# A nanobody against a phage tail assembly protein

The starting design is a nanobody that rests its three CDRs and several framework residues against a phage tail assembly protein.

Target sequence: MEFKTKSGKKVVFKDVSIDEKDMLLDSTEYTYKEDGKTIDSLVMANSTITKWIRTGLDGDTSDEFLKTLSMGDRTDIFLALQEYILVGEEKASK

Starting design: QVQLVESGGGLVQPGRSLRLSCAASGYTISNRTMAWYRQAPGKQRELVASILPLGYTLYADSVKGRFTISRDNGKNTVYLQMNSLKPEDTAVYYCNVMMGDYWGQGTQVTVSS

Co-folded model of the target and the binder:
């Protein structure tokens, strides 16, 4: 799936494997509501963002490519990947 | 067609609160990544807050603890509750659909004595 960041950078999302999805979930830190088991928010660590990007993008994910992305671009990609990988894209256009 | 309509902006004194609304039509916002961006004159547009699938939230450091993003799926509307407003929060605020290129028209928030 093609995705364009709000600054206009174009990337392609790949369909990740079950193992890749499990690795992403296992490595991601969350905060929890007062019940201690309902997720409240994601912890935005730079290494976590990078891991999601490297796993979720098709094509070039080298350090050289990632350095061309601003923090705004990396954040946009990360936020879109949360929906694409965890929920999957519904066919909502119809 | 997809439409996003922002409302709730205005002129307020520092320390006051505003609640922004973004009503969506032609697009169901449940389990979608929705975001508020803002742009002050002469500055780049920046992410303020996002609400992710399953209700997870994320905030820019500059607003964390003061702003709260939420959504009402029954009204197909996203909200931004802005408390303890500062002059630095003065900007046009835009509602956005992350996975699509859909933006609202923006609503002006001005925080001034």
């Amino acid at each position: 799936m093609e995705f364009k960041t709000k600054s206009g950078k174009k990337v392609v999302f790949k369909d990740v494997s079950i193992d890749e999805k499990d690795m992403l979930l296992d490595s991601t830190e969350y905060t929890y509501k007062e019940d201690g088991k309902t997720i409240d928010s994601l912890v935005m660590a730079n290494s976590t963002i990078t891991k999601w990007i490297r796993t979720g993008l098709d094509g070039d994910t080298s350090d050289e490519f990632l350095k061309t992305l601003s923090m705004g671009d990396r954040t946009d990609i990360f936020l879109a990947l949360q929906e694409y990988i965890l929920v999957g894209e519904e066919k909502a256009s119809k | 067609q997809v439409q996003l309509v922002e409302s709730g902006g205005g002129l307020v004194q520092p320390g006051r609160s505003l609640r922004l609304s973004c009503a969506a039509s032609g697009y169901t916002i449940s389990n979608r990544t929705m975001a508020w961006y803002r742009q002050a004159p002469g500055k780049q547009r920046e992410l303020v807050a996002s609400i992710l699938p399953l209700g997870y939230t994320l905030y820019a450091d500059s607003v964390k603890g003061r702003f709260t993003i939420s959504r009402d799926n029954g009204k197909n509307t996203v909200y931004l509750q802005m408390n303890s407003l500062k002059p630095e929060d003065t900007a046009v605020y835009y509602c956005n659909v992350m996975m699509g290129d859909y933006w609202g028209q923006g609503t002006q928030v001005t925080v001034s004595s």

Much of the interface lies along a target helix. Binder T33, L47, S50, L52 and M98 surround target L79, while binder R32 forms a salt bridge with E83. CDR2 also reaches the target stretch from I39 to M44, and binder Y37, N96, M98 and W103 meet target K6.

All structures and binding changes here are computational predictions, not experimental observations. Each mutant is compared with the template, the best design up to that point.

## T57H, M98I and D101Q

With T to H at position 57, M to I at position 98 and D to Q at position 101, predicted affinity comes out ahead of the starting design. H57 keeps the backbone pairing with target D40, extends it to L42, adds hydrogen bonds to D40 and touches S41. I98 still covers target L79 and A80 but loses a backbone hydrogen bond to K6, and position 101 remains peripheral. The richer CDR2 bonding may explain the gain, though no mutation is isolated. This mutant becomes the template.

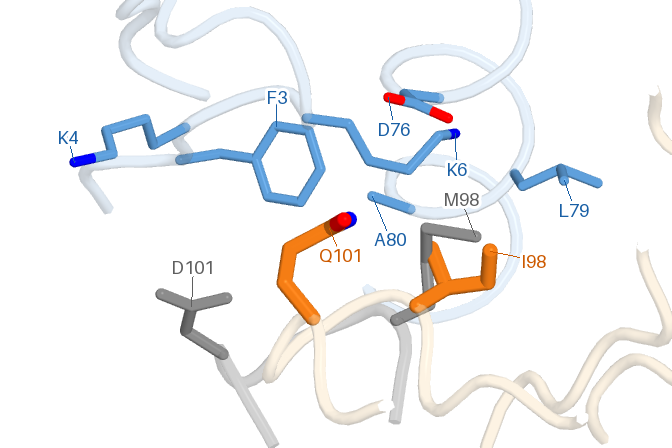
M98I and D101Q near target K4, K6, L79 and A80, with old side chains gray, new ones orange and target residues blue. The close-ups each come from a single predicted structure, whose polar contacts are dashed; only those that persist from model to model count as bonds in the text.

## R32K

The mutant with R to K at position 32 should bind less tightly than the template. This CDR1 residue stays positive, but its salt bridge with target E83 dwindles to a marginal contact. Arginine's reach and broad guanidinium group probably matter beyond charge alone.

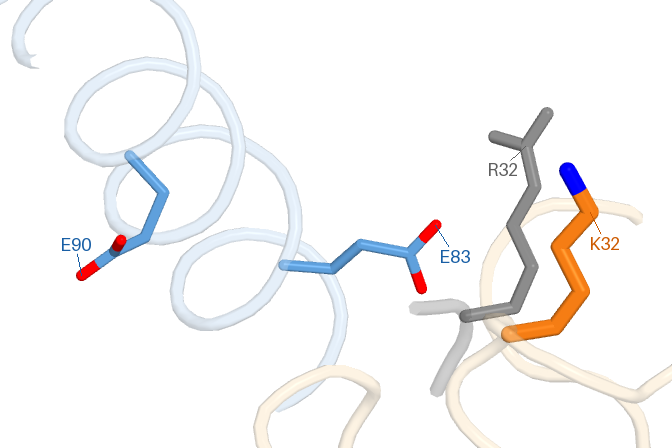
R32K beside target E83 and E90.

## L52Y

Introducing L to Y at position 52 is predicted to lower binding sharply. The CDR2 leucine rests against target L42 and Q82, whereas the mutant cannot be placed reliably. The site may be too cramped for an aromatic ring.

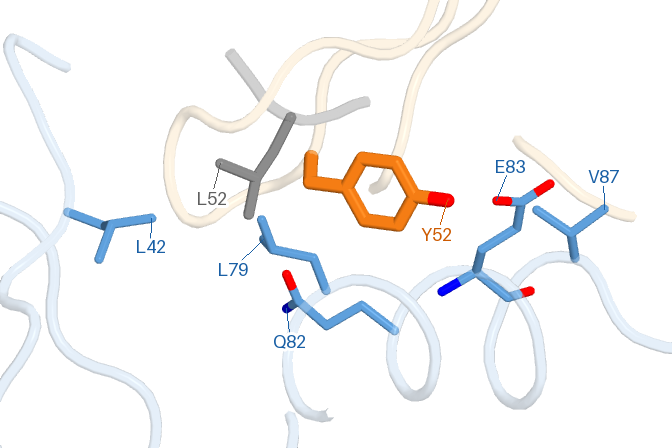
L52Y with target L42, L79 and Q82.

## S50Y, L54V and Y59F

Together, S to Y at position 50, L to V at position 54 and Y to F at position 59 leave a much weaker predicted binder. Y50 reaches target M44 as well as L79, while positions 54 and 59 lose their faint contacts. The nanobody shifts, and its H57 loses the backbone pairing with target D40. Bulk at position 50 is a plausible but untested cause.

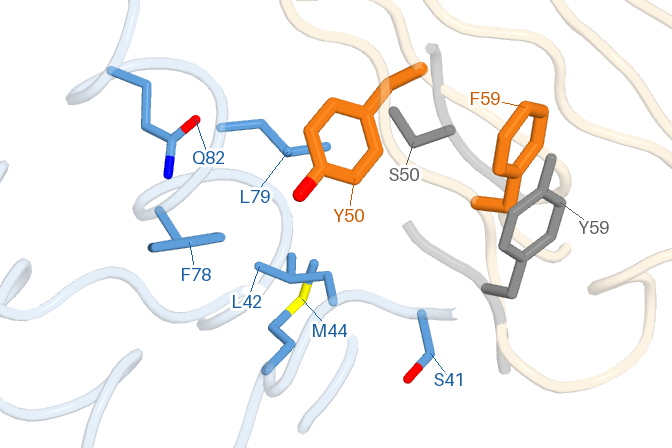
S50Y and Y59F near target S41, M44 and L79.

## Y56H

Put simply, Y to H at position 56 is expected to make the nanobody stick less tightly. Tyrosine lies against target I39, L42 and L86. Histidine keeps I39 and gains Y30 but gives up both leucines, suggesting that a smaller, more polar ring covers this hydrophobic patch poorly.

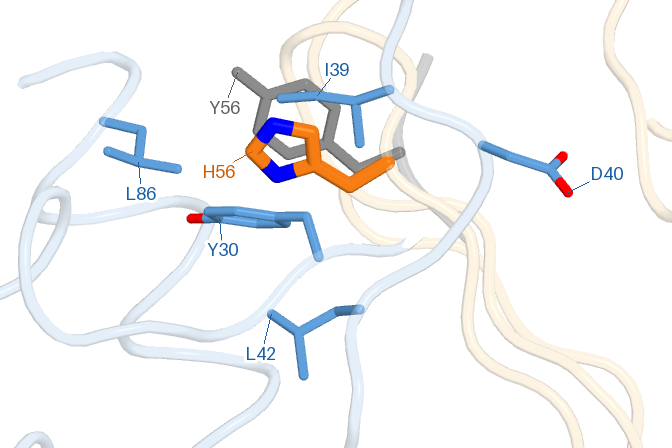
Y56H among target Y30, I39, L42 and L86.

## I98H

The computed affinity of the mutant with I to H at position 98 falls behind the template's. Histidine retains target L79 and A80, adds F3, and hydrogen-bonds to K6 and the D76 backbone. However, binder T33 and L47 lose touch with target L79, although binder L58 gains it. The new bonds may not repay this rearrangement and the burial of a polar ring.

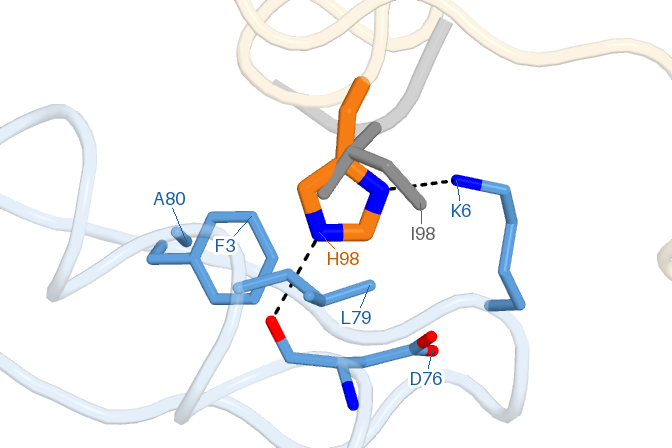
I98H with target F3, K6, D76, L79 and A80.

## N31S

With N to S at position 31, the nanobody should bind less tightly. Asparagine only grazes target E83 and V87, and serine only E83, so direct contacts explain little. The cost may lie elsewhere: binder T33 leaves target L79, and binder R45 approaches the similarly charged target K6.

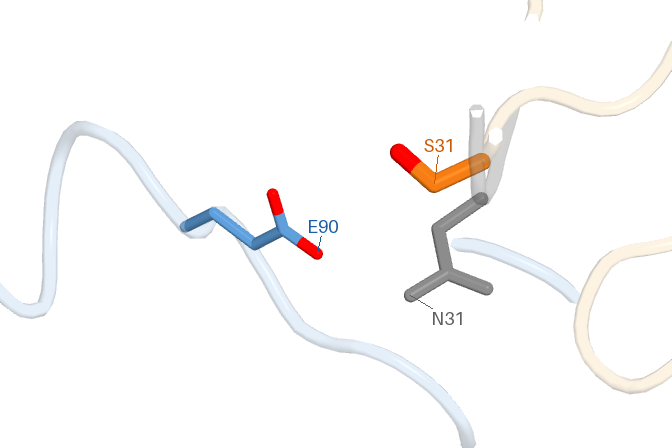
N31S near target E90.

## S50I, P53Y and Y56I

Introducing S to I at position 50, P to Y at position 53 and Y to I at position 56 leaves predicted binding about the same. I50 stays on target L79, Y53 trades E83 and V87 for L86, and I56 trades L42 and L86 for Y30 and S41. Gains and losses may cancel, and the template is retained.

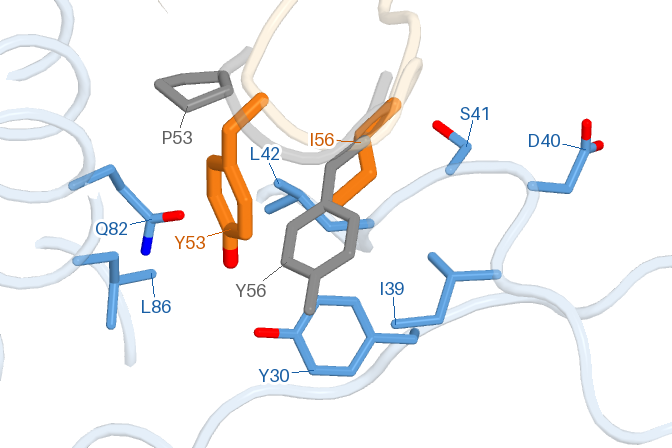
Y56I and P53Y with target Y30, I39, S41 and L86.

## Y56W

Y to W at position 56 yields a stronger predicted binder. Tryptophan preserves the contacts with target I39, L42 and L86 and adds L25 and Y30. Its larger ring system appears to span a hydrophobic patch that tyrosine and histidine cover only partly. W56 joins the template.

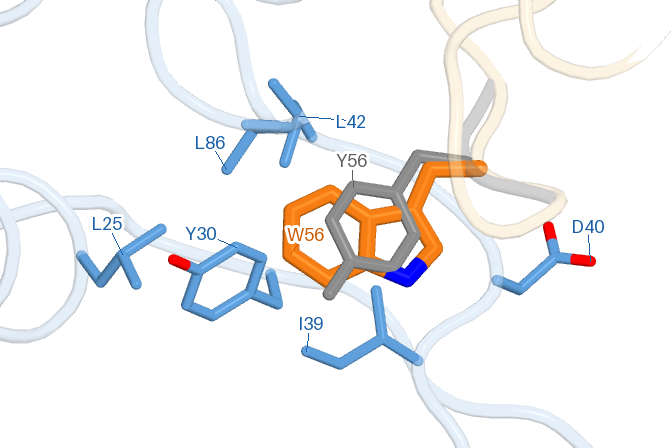
Y56W among target L25, Y30, I39, L42 and L86.

## R32M

In short, R to M at position 32 is predicted to make the nanobody stick far less tightly. Arginine both lies against target E83 and pairs with its charge. Methionine is long but neutral, so it cannot form that salt bridge, and no dependable binding arrangement emerges.

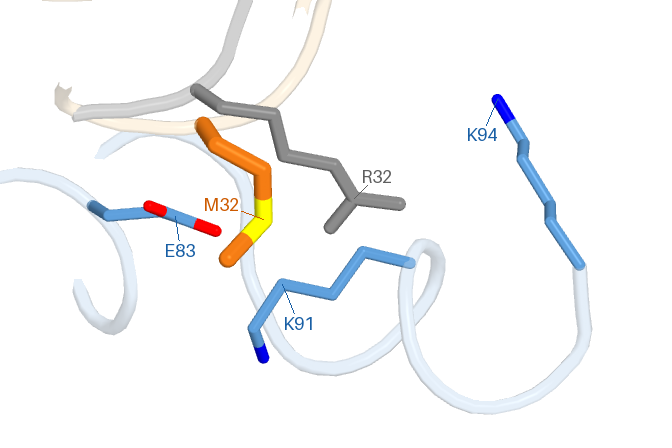
R32M laid onto the template's pose, near target E83, K91 and K94.

## R32I

For R to I at position 32, modelled affinity comes out far behind the template. Again the mutant's placement is uncertain. A short, branched hydrocarbon offers nothing to the carboxylate of target E83, supporting the idea that arginine's salt bridge anchors the complex.

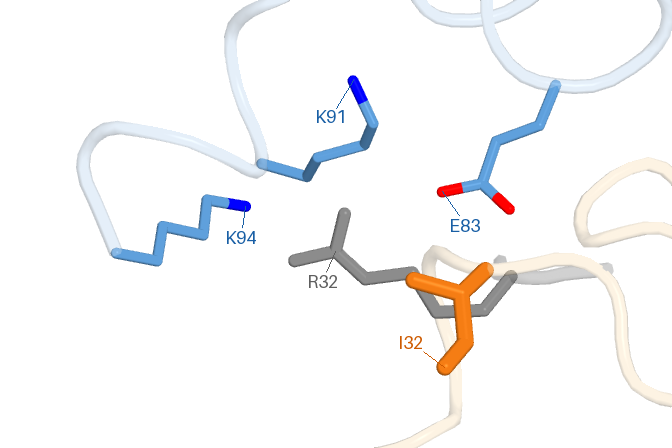
R32I superimposed on the template's pose, with target E83, K91 and K94.

## L58W

The mutant with L to W at position 58 should bind far less tightly. Leucine touches target M44 and F78, while tryptophan keeps M44 but exchanges F78 for T75. Binder T33 and L47 also lose target L79, and binder W56 loses L25, as though the large ring props the surfaces apart.

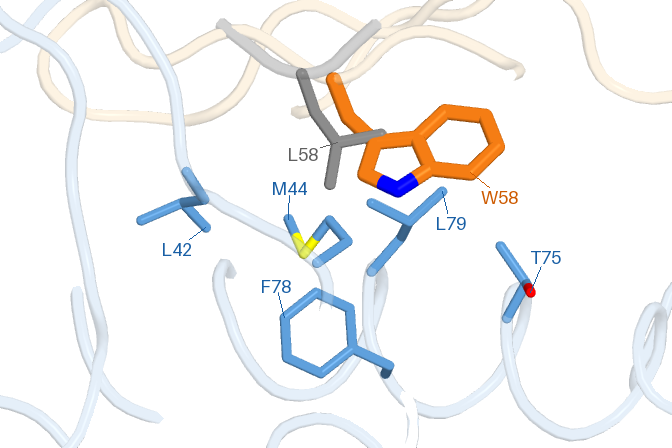
L58W beside target M44, T75, F78 and L79.

## I98L

Introducing I to L at position 98 is expected to lower binding greatly. Both isomers contact target L79 and A80, so the local contacts do not explain the drop. Elsewhere, binder T33, W56 and L58 lose target L79, L25 and F78, respectively. Moving the side chain's branch point may alter how the whole nanobody sits.

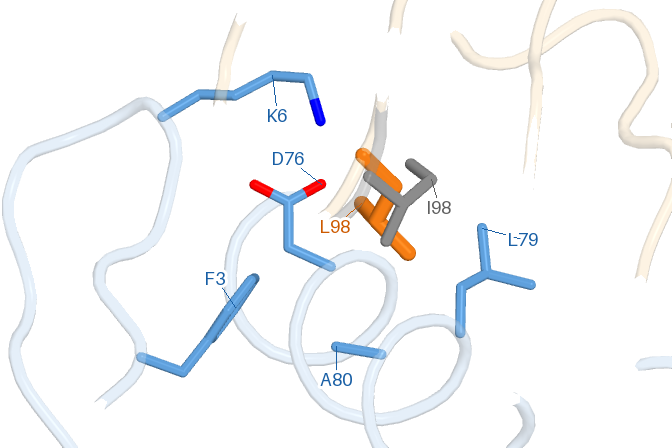
I98L beside target L79 and A80.

## W56Y, M99I and Q101D

W to Y at position 56, M to I at position 99 and Q to D at position 101 leave the nanobody a weaker predicted binder. Y56 retains only target Y30 and I39, and neighboring binder H57 loses its backbone pairing with D40. I99 keeps methionine's partners, target M1, A80 and E83, while D101 replaces glancing contacts with a salt bridge to K6. The CDR2 losses probably outweigh that bridge, consistent with the earlier advantage of tryptophan alone.

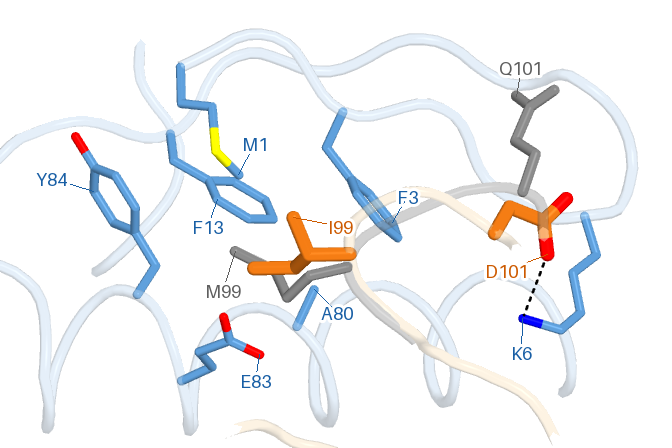
M99I and Q101D with target M1, K6, A80 and E83.

## T33V

Put simply, T to V at position 33 should make the nanobody stick more tightly. Valine keeps the contact with target L79 and the backbone hydrogen bond to E83, and now also nestles against Q82 and E83. Replacing a hydroxyl with a methyl preserves the shape and probably suits the nonpolar surroundings of L79. V33 is carried into the template.

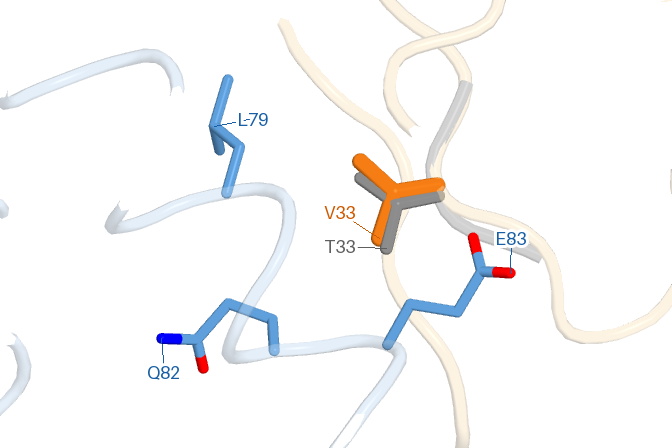
T33V against target L79, Q82 and E83.

## I98V

With I to V at position 98, predicted affinity comes out roughly even with the template. Valine, also beta-branched, maintains the contacts with target L79 and A80. Binder Y37 and N96 lose their hydrogen bonds to target K6 at little apparent cost. The template keeps I98.

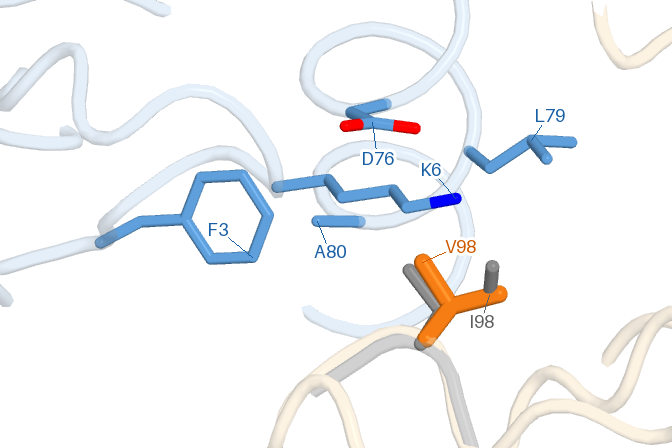
I98V near target K6, L79 and A80.

## R32N, V33K and M99Y

The mutant with R to N at position 32, V to K at position 33 and M to Y at position 99 should bind far less tightly. All three original residues touch target E83, with M99 also covering M1, F3, A80 and Y84. The mutant has no reliable placement. Losing R32 fits the earlier results, but the separate effects are unknown.

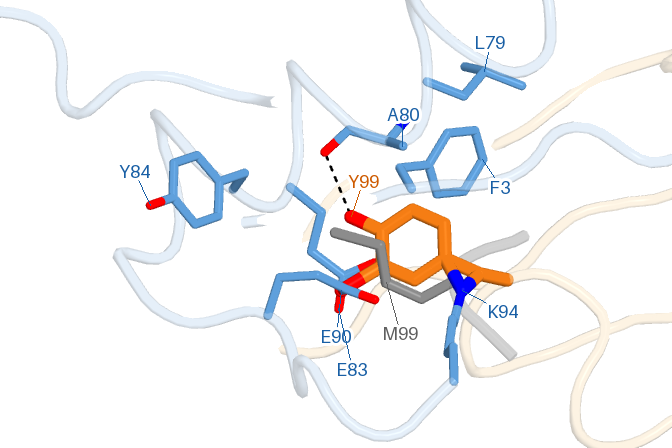
M99Y with target F3, A80, E83 and Y84.

## The final design and what the target favors

The best design comes from the T to V mutation at position 33 and also carries W56, H57, I98 and Q101. It is predicted to bind far better than the starting design, through a confidently modelled interface.

Final sequence: QVQLVESGGGLVQPGRSLRLSCAASGYTISNRVMAWYRQAPGKQRELVASILPLGWHLYADSVKGRFTISRDNGKNTVYLQMNSLKPEDTAVYYCNVIMGQYWGQGTQVTVSS

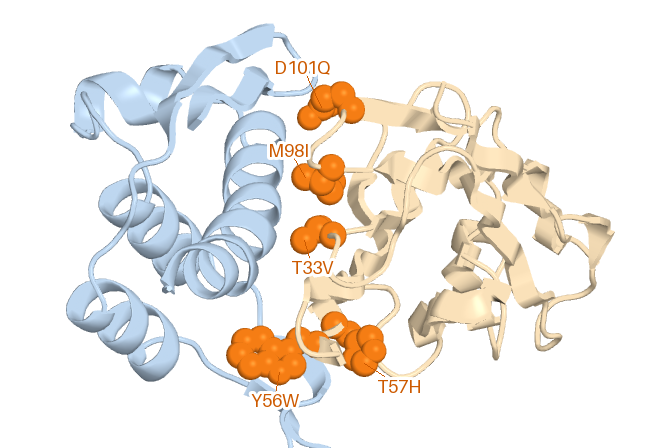
The final complex, with the target pale blue, the binder pale orange and side chains that differ from the start as orange spheres.

Along the target helix, the predictions favor arginine at binder position 32 to pair with E83, valine at 33 against L79, and beta-branched isoleucine or valine at 98 over L79 and A80. In CDR2, they favor tryptophan at 56 across the target's hydrophobic patch and leucines at 52 and 58. Binder H57 hydrogen-bonds to target D40 and L42, and binder M99 adds broad packing, though neither is tested alone.

They disfavor replacing R32, even with lysine, as well as serine at 31, large aromatics at 52 or 58, histidine at 56, and histidine or leucine at 98. An extra hydrogen bond or salt bridge is not enough to improve predicted binding in the mutants that lose established hydrophobic contacts.